The binder covers a mostly helical surface of chorismate mutase, where leucines, isoleucines and aromatic rings lie among charged and polar side chains, with a short loop alongside. It is a 78-residue minibinder with three helices.

Target sequence: MAAGDQAPENTGADSTPTEIDPEVREQLLGARRSIDNIDAALIHLLAERFKYTQQVGRLKATKGLPASDPNRERDQISRLRSLAEESHLDPGFAEKWFNFVVAEVIHHHEQFASGSEPEPESRSHDLS

Starting binder: SQEEDKQRILKAQRRAKAIVLAYLKEVGSPKLEYVRKKWNAIIKLVEDVPADELHLYYMTVIMMVLSAKQDLLEVINQ

Every structure and outcome here is computed rather than measured, so treat the effects on binding as plausible guesses. Each trial alters the best design so far, and its changes are carried forward only if the prediction improves.

## Trial 1: E26→L

Binder E26 sits near a like charge, the target's own E26. Does E26→L leave binding unchanged? No, predicted binding goes down. The variant has no reliable placement on the target, so contacts cannot explain why removing an apparent repulsion hurts.

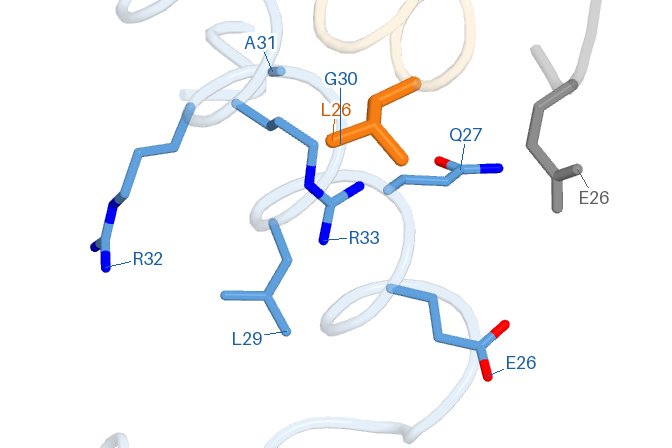
E26→L overlaid on the earlier pose near target E26 and Q27, with the old side chain gray, the new one orange and target residues blue. Here and below, any dashes link polar atoms that lie close in one sampled model; a bond that most other predictions lack is treated as absent in the text.

## Trial 2: Y23→F + Y58→I

Binder Y23 rests on target G30 and A31, and binder Y58 on target E48 and R49. Would Y23→F + Y58→I make a stronger or weaker binder? Much weaker, the prediction says. The binding arrangement becomes uncertain, and either the lost hydroxyl at 23 or the lost ring at 58 could be responsible.

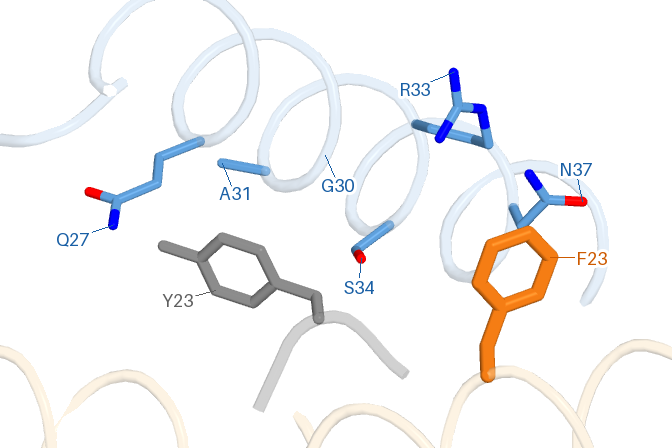
Y23→F overlaid on the earlier pose, near target Q27, G30 and A31.

## Trial 3: Y23→T + K69→H

Binder Y23 covers target G30 and A31, while binder K69 touches target I38 and forms a salt bridge with D39. What does Y23→T + K69→H do to affinity? It sharply reduces predicted affinity, leaving no dependable complex. Threonine may lack the ring's reach, and mostly neutral histidine is a poor salt-bridge partner, but their effects cannot be separated.

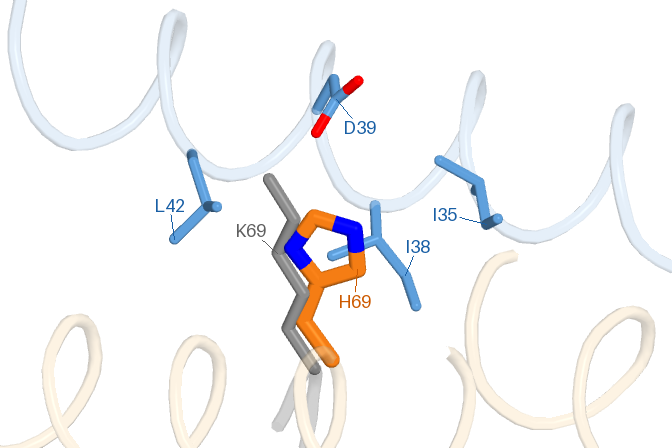
K69→H beside target I38 and D39.

## Trial 4: T60→F

On the binder's third helix, T60 leans against target L83. Does binding stay the same with T60→F? No, modelled binding drops. No clear pose emerges; perhaps phenylalanine is too bulky here, even beside a greasy partner.

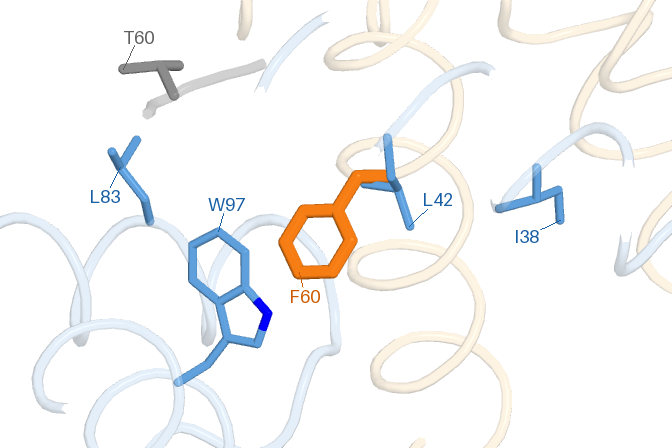
T60→F overlaid on the earlier pose, with target L83 and W97.

## Trial 5: Y23→F + Q70→I

Binder Y23 lies over target G30 and A31, and binder Q70 meets L89 in the target's loop. With Y23→F + Q70→I, would you expect stronger or weaker binding? Far weaker, as computed, and the binder's position is in doubt. Both changes strip away polar groups, and either loss might matter.

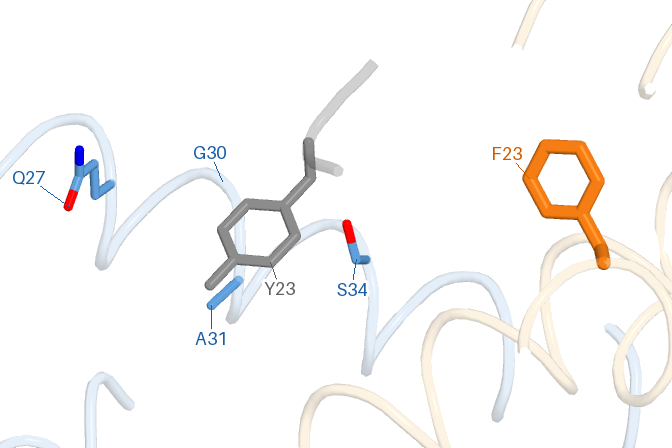
Y23→F overlaid on the earlier pose, beside target G30, A31 and S34.

## Trial 6: S67→A

Binder S67 touches target S87 and hydrogen-bonds to its backbone. What does S67→A do to affinity? It lowers predicted affinity. The new contacts are uncertain, but alanine is serine without its hydroxyl, so losing that hydrogen bond is the likely cost.

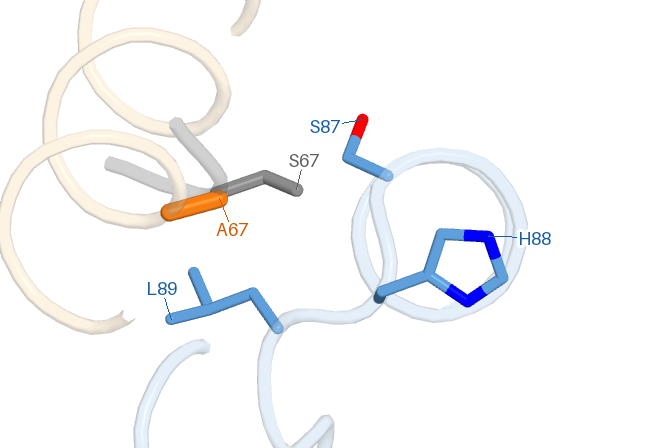
S67→A beside target S87, H88 and L89.

## Trial 7: V20→M

V20, on the binder's first helix, sits against target S34 and I38. Does V20→M leave binding unchanged? No, predicted binding goes up, and the change is kept.

Methionine only grazes those residues, so its own contacts do not explain the gain. Elsewhere, binder A16 now reaches target I38, and binder E26 is no longer close to the target's E26. A small shift in how the helix sits may be the benefit.

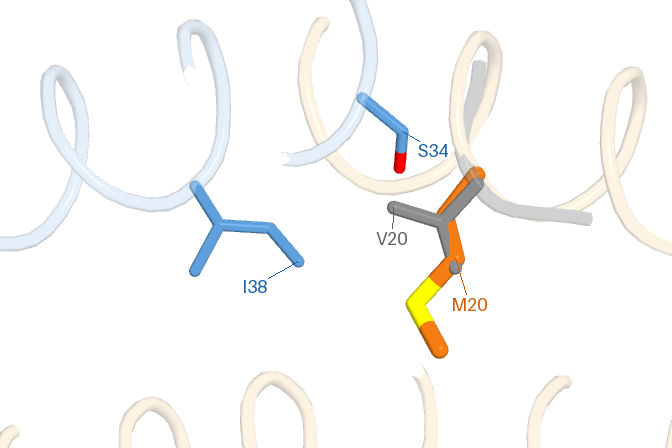
V20→M beside target S34 and I38.

## Trial 8: R8→N

Binder R8 touches target H44 and forms a salt bridge with E48, but also lies near the target's positive K51. Would R8→N give a stronger or weaker binder? Neither: predicted binding is comparable, and R8 stays. Asparagine makes no consistent contact, so losing attraction and repulsion together may roughly cancel out.

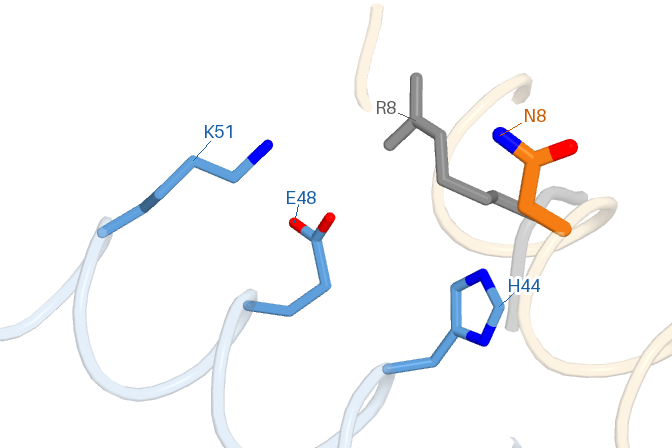
R8→N with target H44, E48 and K51.

## Trial 9: S67→N

In the best design so far, binder S67 still hydrogen-bonds to the backbone of target S87. How does S67→N affect affinity? Computed affinity falls steeply, with no trustworthy pose. Taken with the alanine result, this suggests that the site needs both a hydrogen-bonding group and serine's short reach.

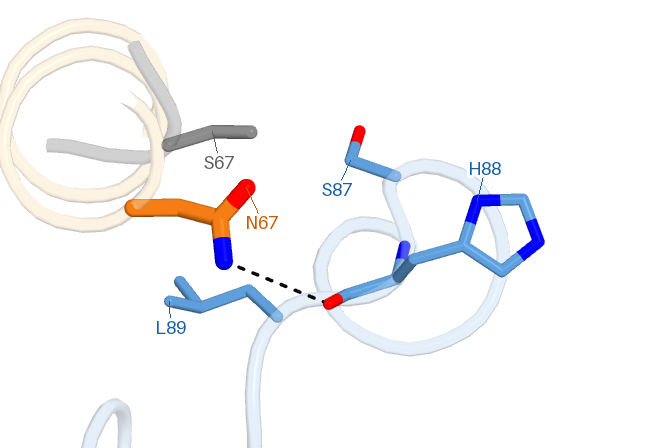
S67→N next to target S87, H88 and L89.

## Trial 10: Q70→L

Binder Q70 rests against target L89. Is binding unaffected by Q70→L? No, it is predicted to be much weaker, and the binder finds no convincing placement. Leucine looks like a natural partner for leucine, but glutamine's amide may suit the loop's backbone better. That would also fit the paired trial containing Q70→I.

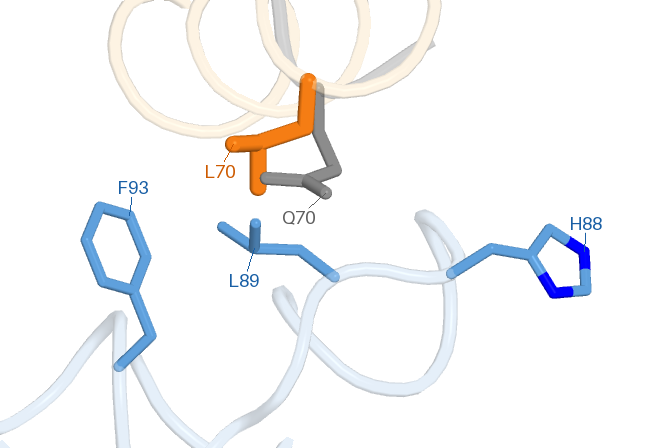
Q70→L with target H88, L89 and F93.

## Trial 11: K38→H + L72→V

K38, on the binder's second helix, just brushes target S87, while binder L72 nestles among target S34, I35 and I38. Would K38→H + L72→V strengthen or weaken binding? It greatly weakens modelled binding and leaves the interface unresolved. Valine may be too short to fill leucine's place, though replacing the lysine could also contribute.

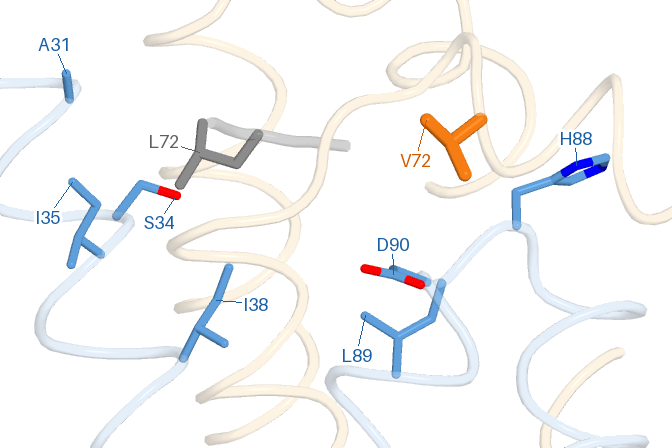
L72→V overlaid on the earlier pose, with target S34, I35 and I38.

## Trial 12: Q13→F

Binder Q13 makes only glancing contact with target A41 and L45. What does Q13→F do to affinity? Predicted affinity drops a long way. There is no reliable structure to show why, but light contact need not mean there is room for a rigid ring.

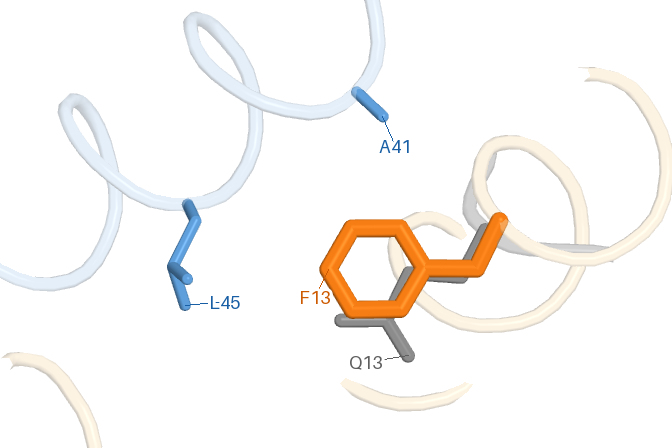
Q13→F near target A41 and L45.

## Trial 13: A16→M + V61→M

Binder A16 fits against target N37 and I38, and binder V61 against target L45. Does A16→M + V61→M leave binding as it was? No, computed binding is far weaker, and the pose is uncertain. Either longer side chain might crowd a spot where the helices already meet closely.

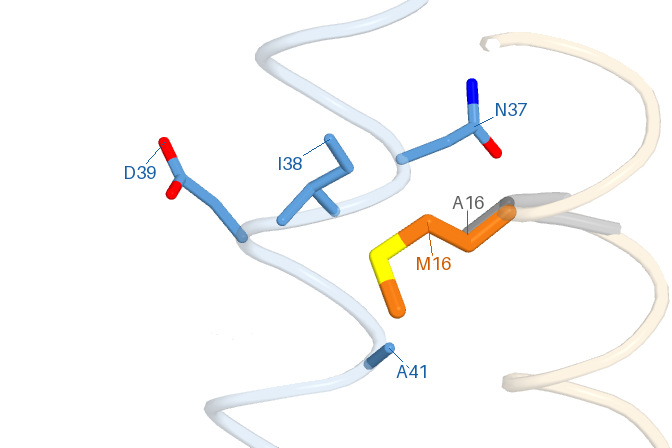
A16→M overlaid on the earlier pose, near target N37, I38 and A41.

## Trial 14: L72→E

Binder L72 contacts target S34, I35 and I38. Would you expect L72→E to bind more strongly or more weakly? Much more weakly, by prediction, with no well-defined complex. Burying a charge against isoleucines is probably costly. The earlier valine variant hints that size matters too, although it carried another change.

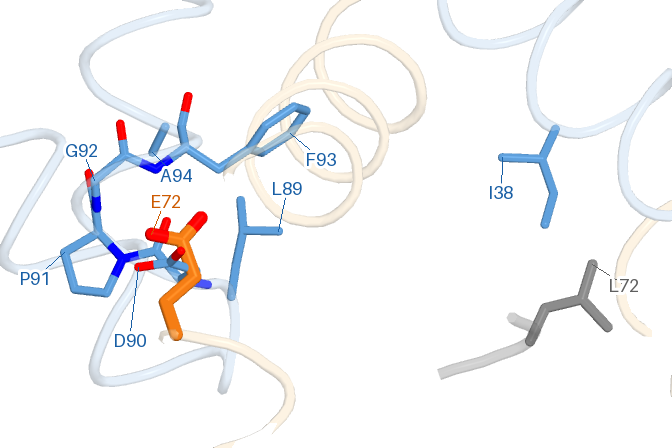
L72→E overlaid on the earlier pose, with target I38, L89 and D90.

## Trial 15: I19→S

Binder I19 lies across target R33, S34 and N37. What does I19→S do to affinity? It raises predicted affinity, so S19 joins M20 in the best design so far.

Serine keeps contact with target R33 and adds a hydrogen bond to N37, while binder R15 no longer sits near the like charge of target R33. This stretch of the target is polar, so a small hydroxyl-bearing side chain plausibly suits it better than a branched hydrocarbon.

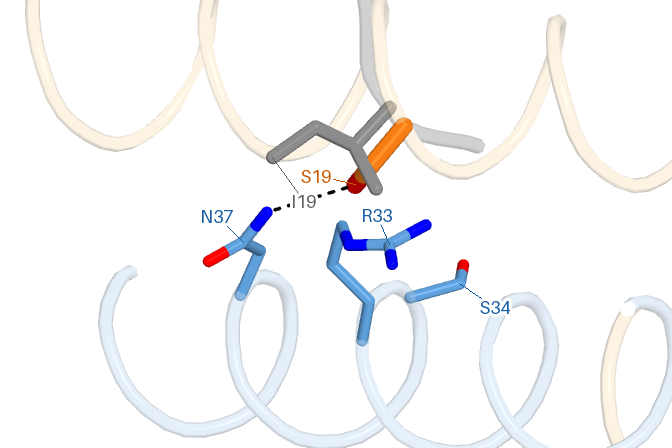
I19→S beside target R33, S34 and N37.

## Trial 16: D5→K + M59→D

Binder D5 touches target E48, which is also negative, and binder M59 lies against target R49, L80, W97 and F98. Does D5→K + M59→D leave binding unchanged? No, modelled binding improves, and both changes carry forward.

Binder K5 forms a salt bridge with target E48. Binder D59 pairs with target R49 and R79 while still touching L80. Binder S19 also gains a backbone hydrogen bond to target S34, and binder E26 meets target Q27, though binder R8 and I9 lose their respective contacts with target H44 and E48. Better charge matching probably explains the gain, but neither change can be credited alone.

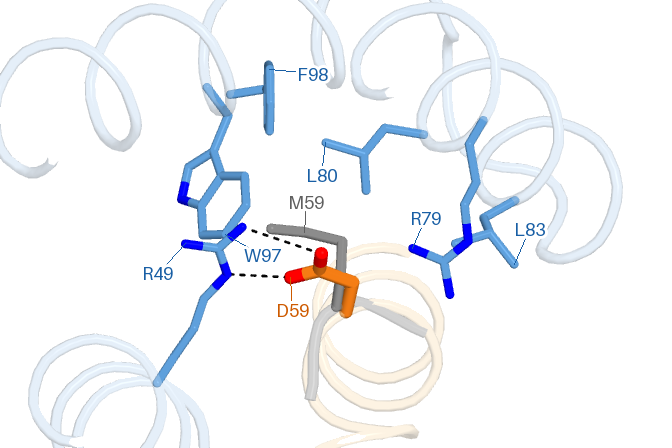
M59→D among target R49, R79, L80 and W97.

## Trial 17: M63→I

Binder M63 sits among target L80, L83, A84 and W97. Would M63→I make a stronger or weaker binder? Stronger, the prediction says, and the change is kept.

Isoleucine gives up target L80, retains the others and reaches L89 and A94. Its compact, branched shape may fit this hydrophobic patch better. That apparently outweighs losing binder S19's backbone hydrogen bond to target S34 and binder L66's contact with target W97.

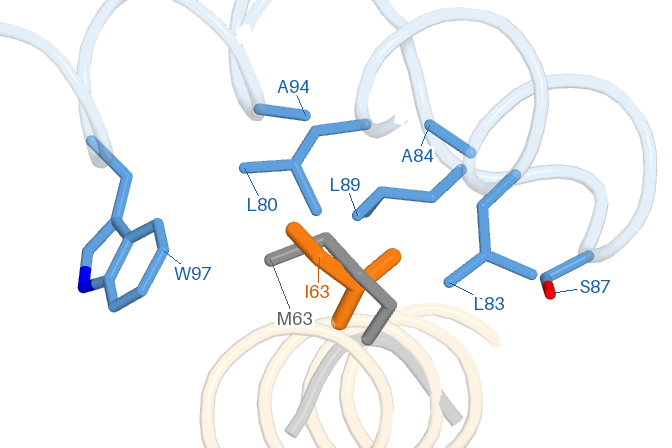
M63→I among target L83, A84, L89, A94 and W97.

## What this target wants

The best design overall carries D5→K + I19→S + V20→M + M59→D + M63→I. It is predicted to bind far better than the start, with a confidently modelled interface.

Final binder: SQEEKKQRILKAQRRAKASMLAYLKEVGSPKLEYVRKKWNAIIKLVEDVPADELHLYYDTVIIMVLSAKQDLLEVINQ

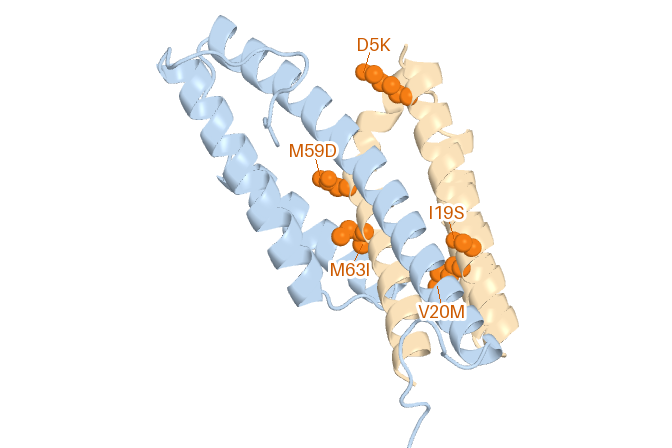
The final complex, with the target pale blue, the binder pale orange and side chains that differ from the start as orange spheres.

The predictions favor a hydrophobic face on the binder's third helix. Binder V61, I62, I63, V65 and L66 cover the patch around target L42, L45, L89 and W97, with isoleucine preferred to methionine at 63. Binder L72 and I76 extend that face over target I35. On the first helix, small A12 and A16 sit close to the target, Y23 covers target G30 and A31, and methionine is favored over valine at 20.

Around this core, the predictions favor polar groups with specific partners. Binder S19 hydrogen-bonds to target N37, binder K38 and S67 to the backbone of target S87, and binder Q70 to the backbone of target H88. Charges are matched as well: binder K5, D59 and K69 pair with target E48, R49 and D39, respectively.

The predictions argue against phenylalanine at binder positions 13 and 60, a negative charge at 72, leucine at 26 or 70, and alanine or asparagine at 67. They favor fitting the hydrophobic core closely while keeping its rim polar.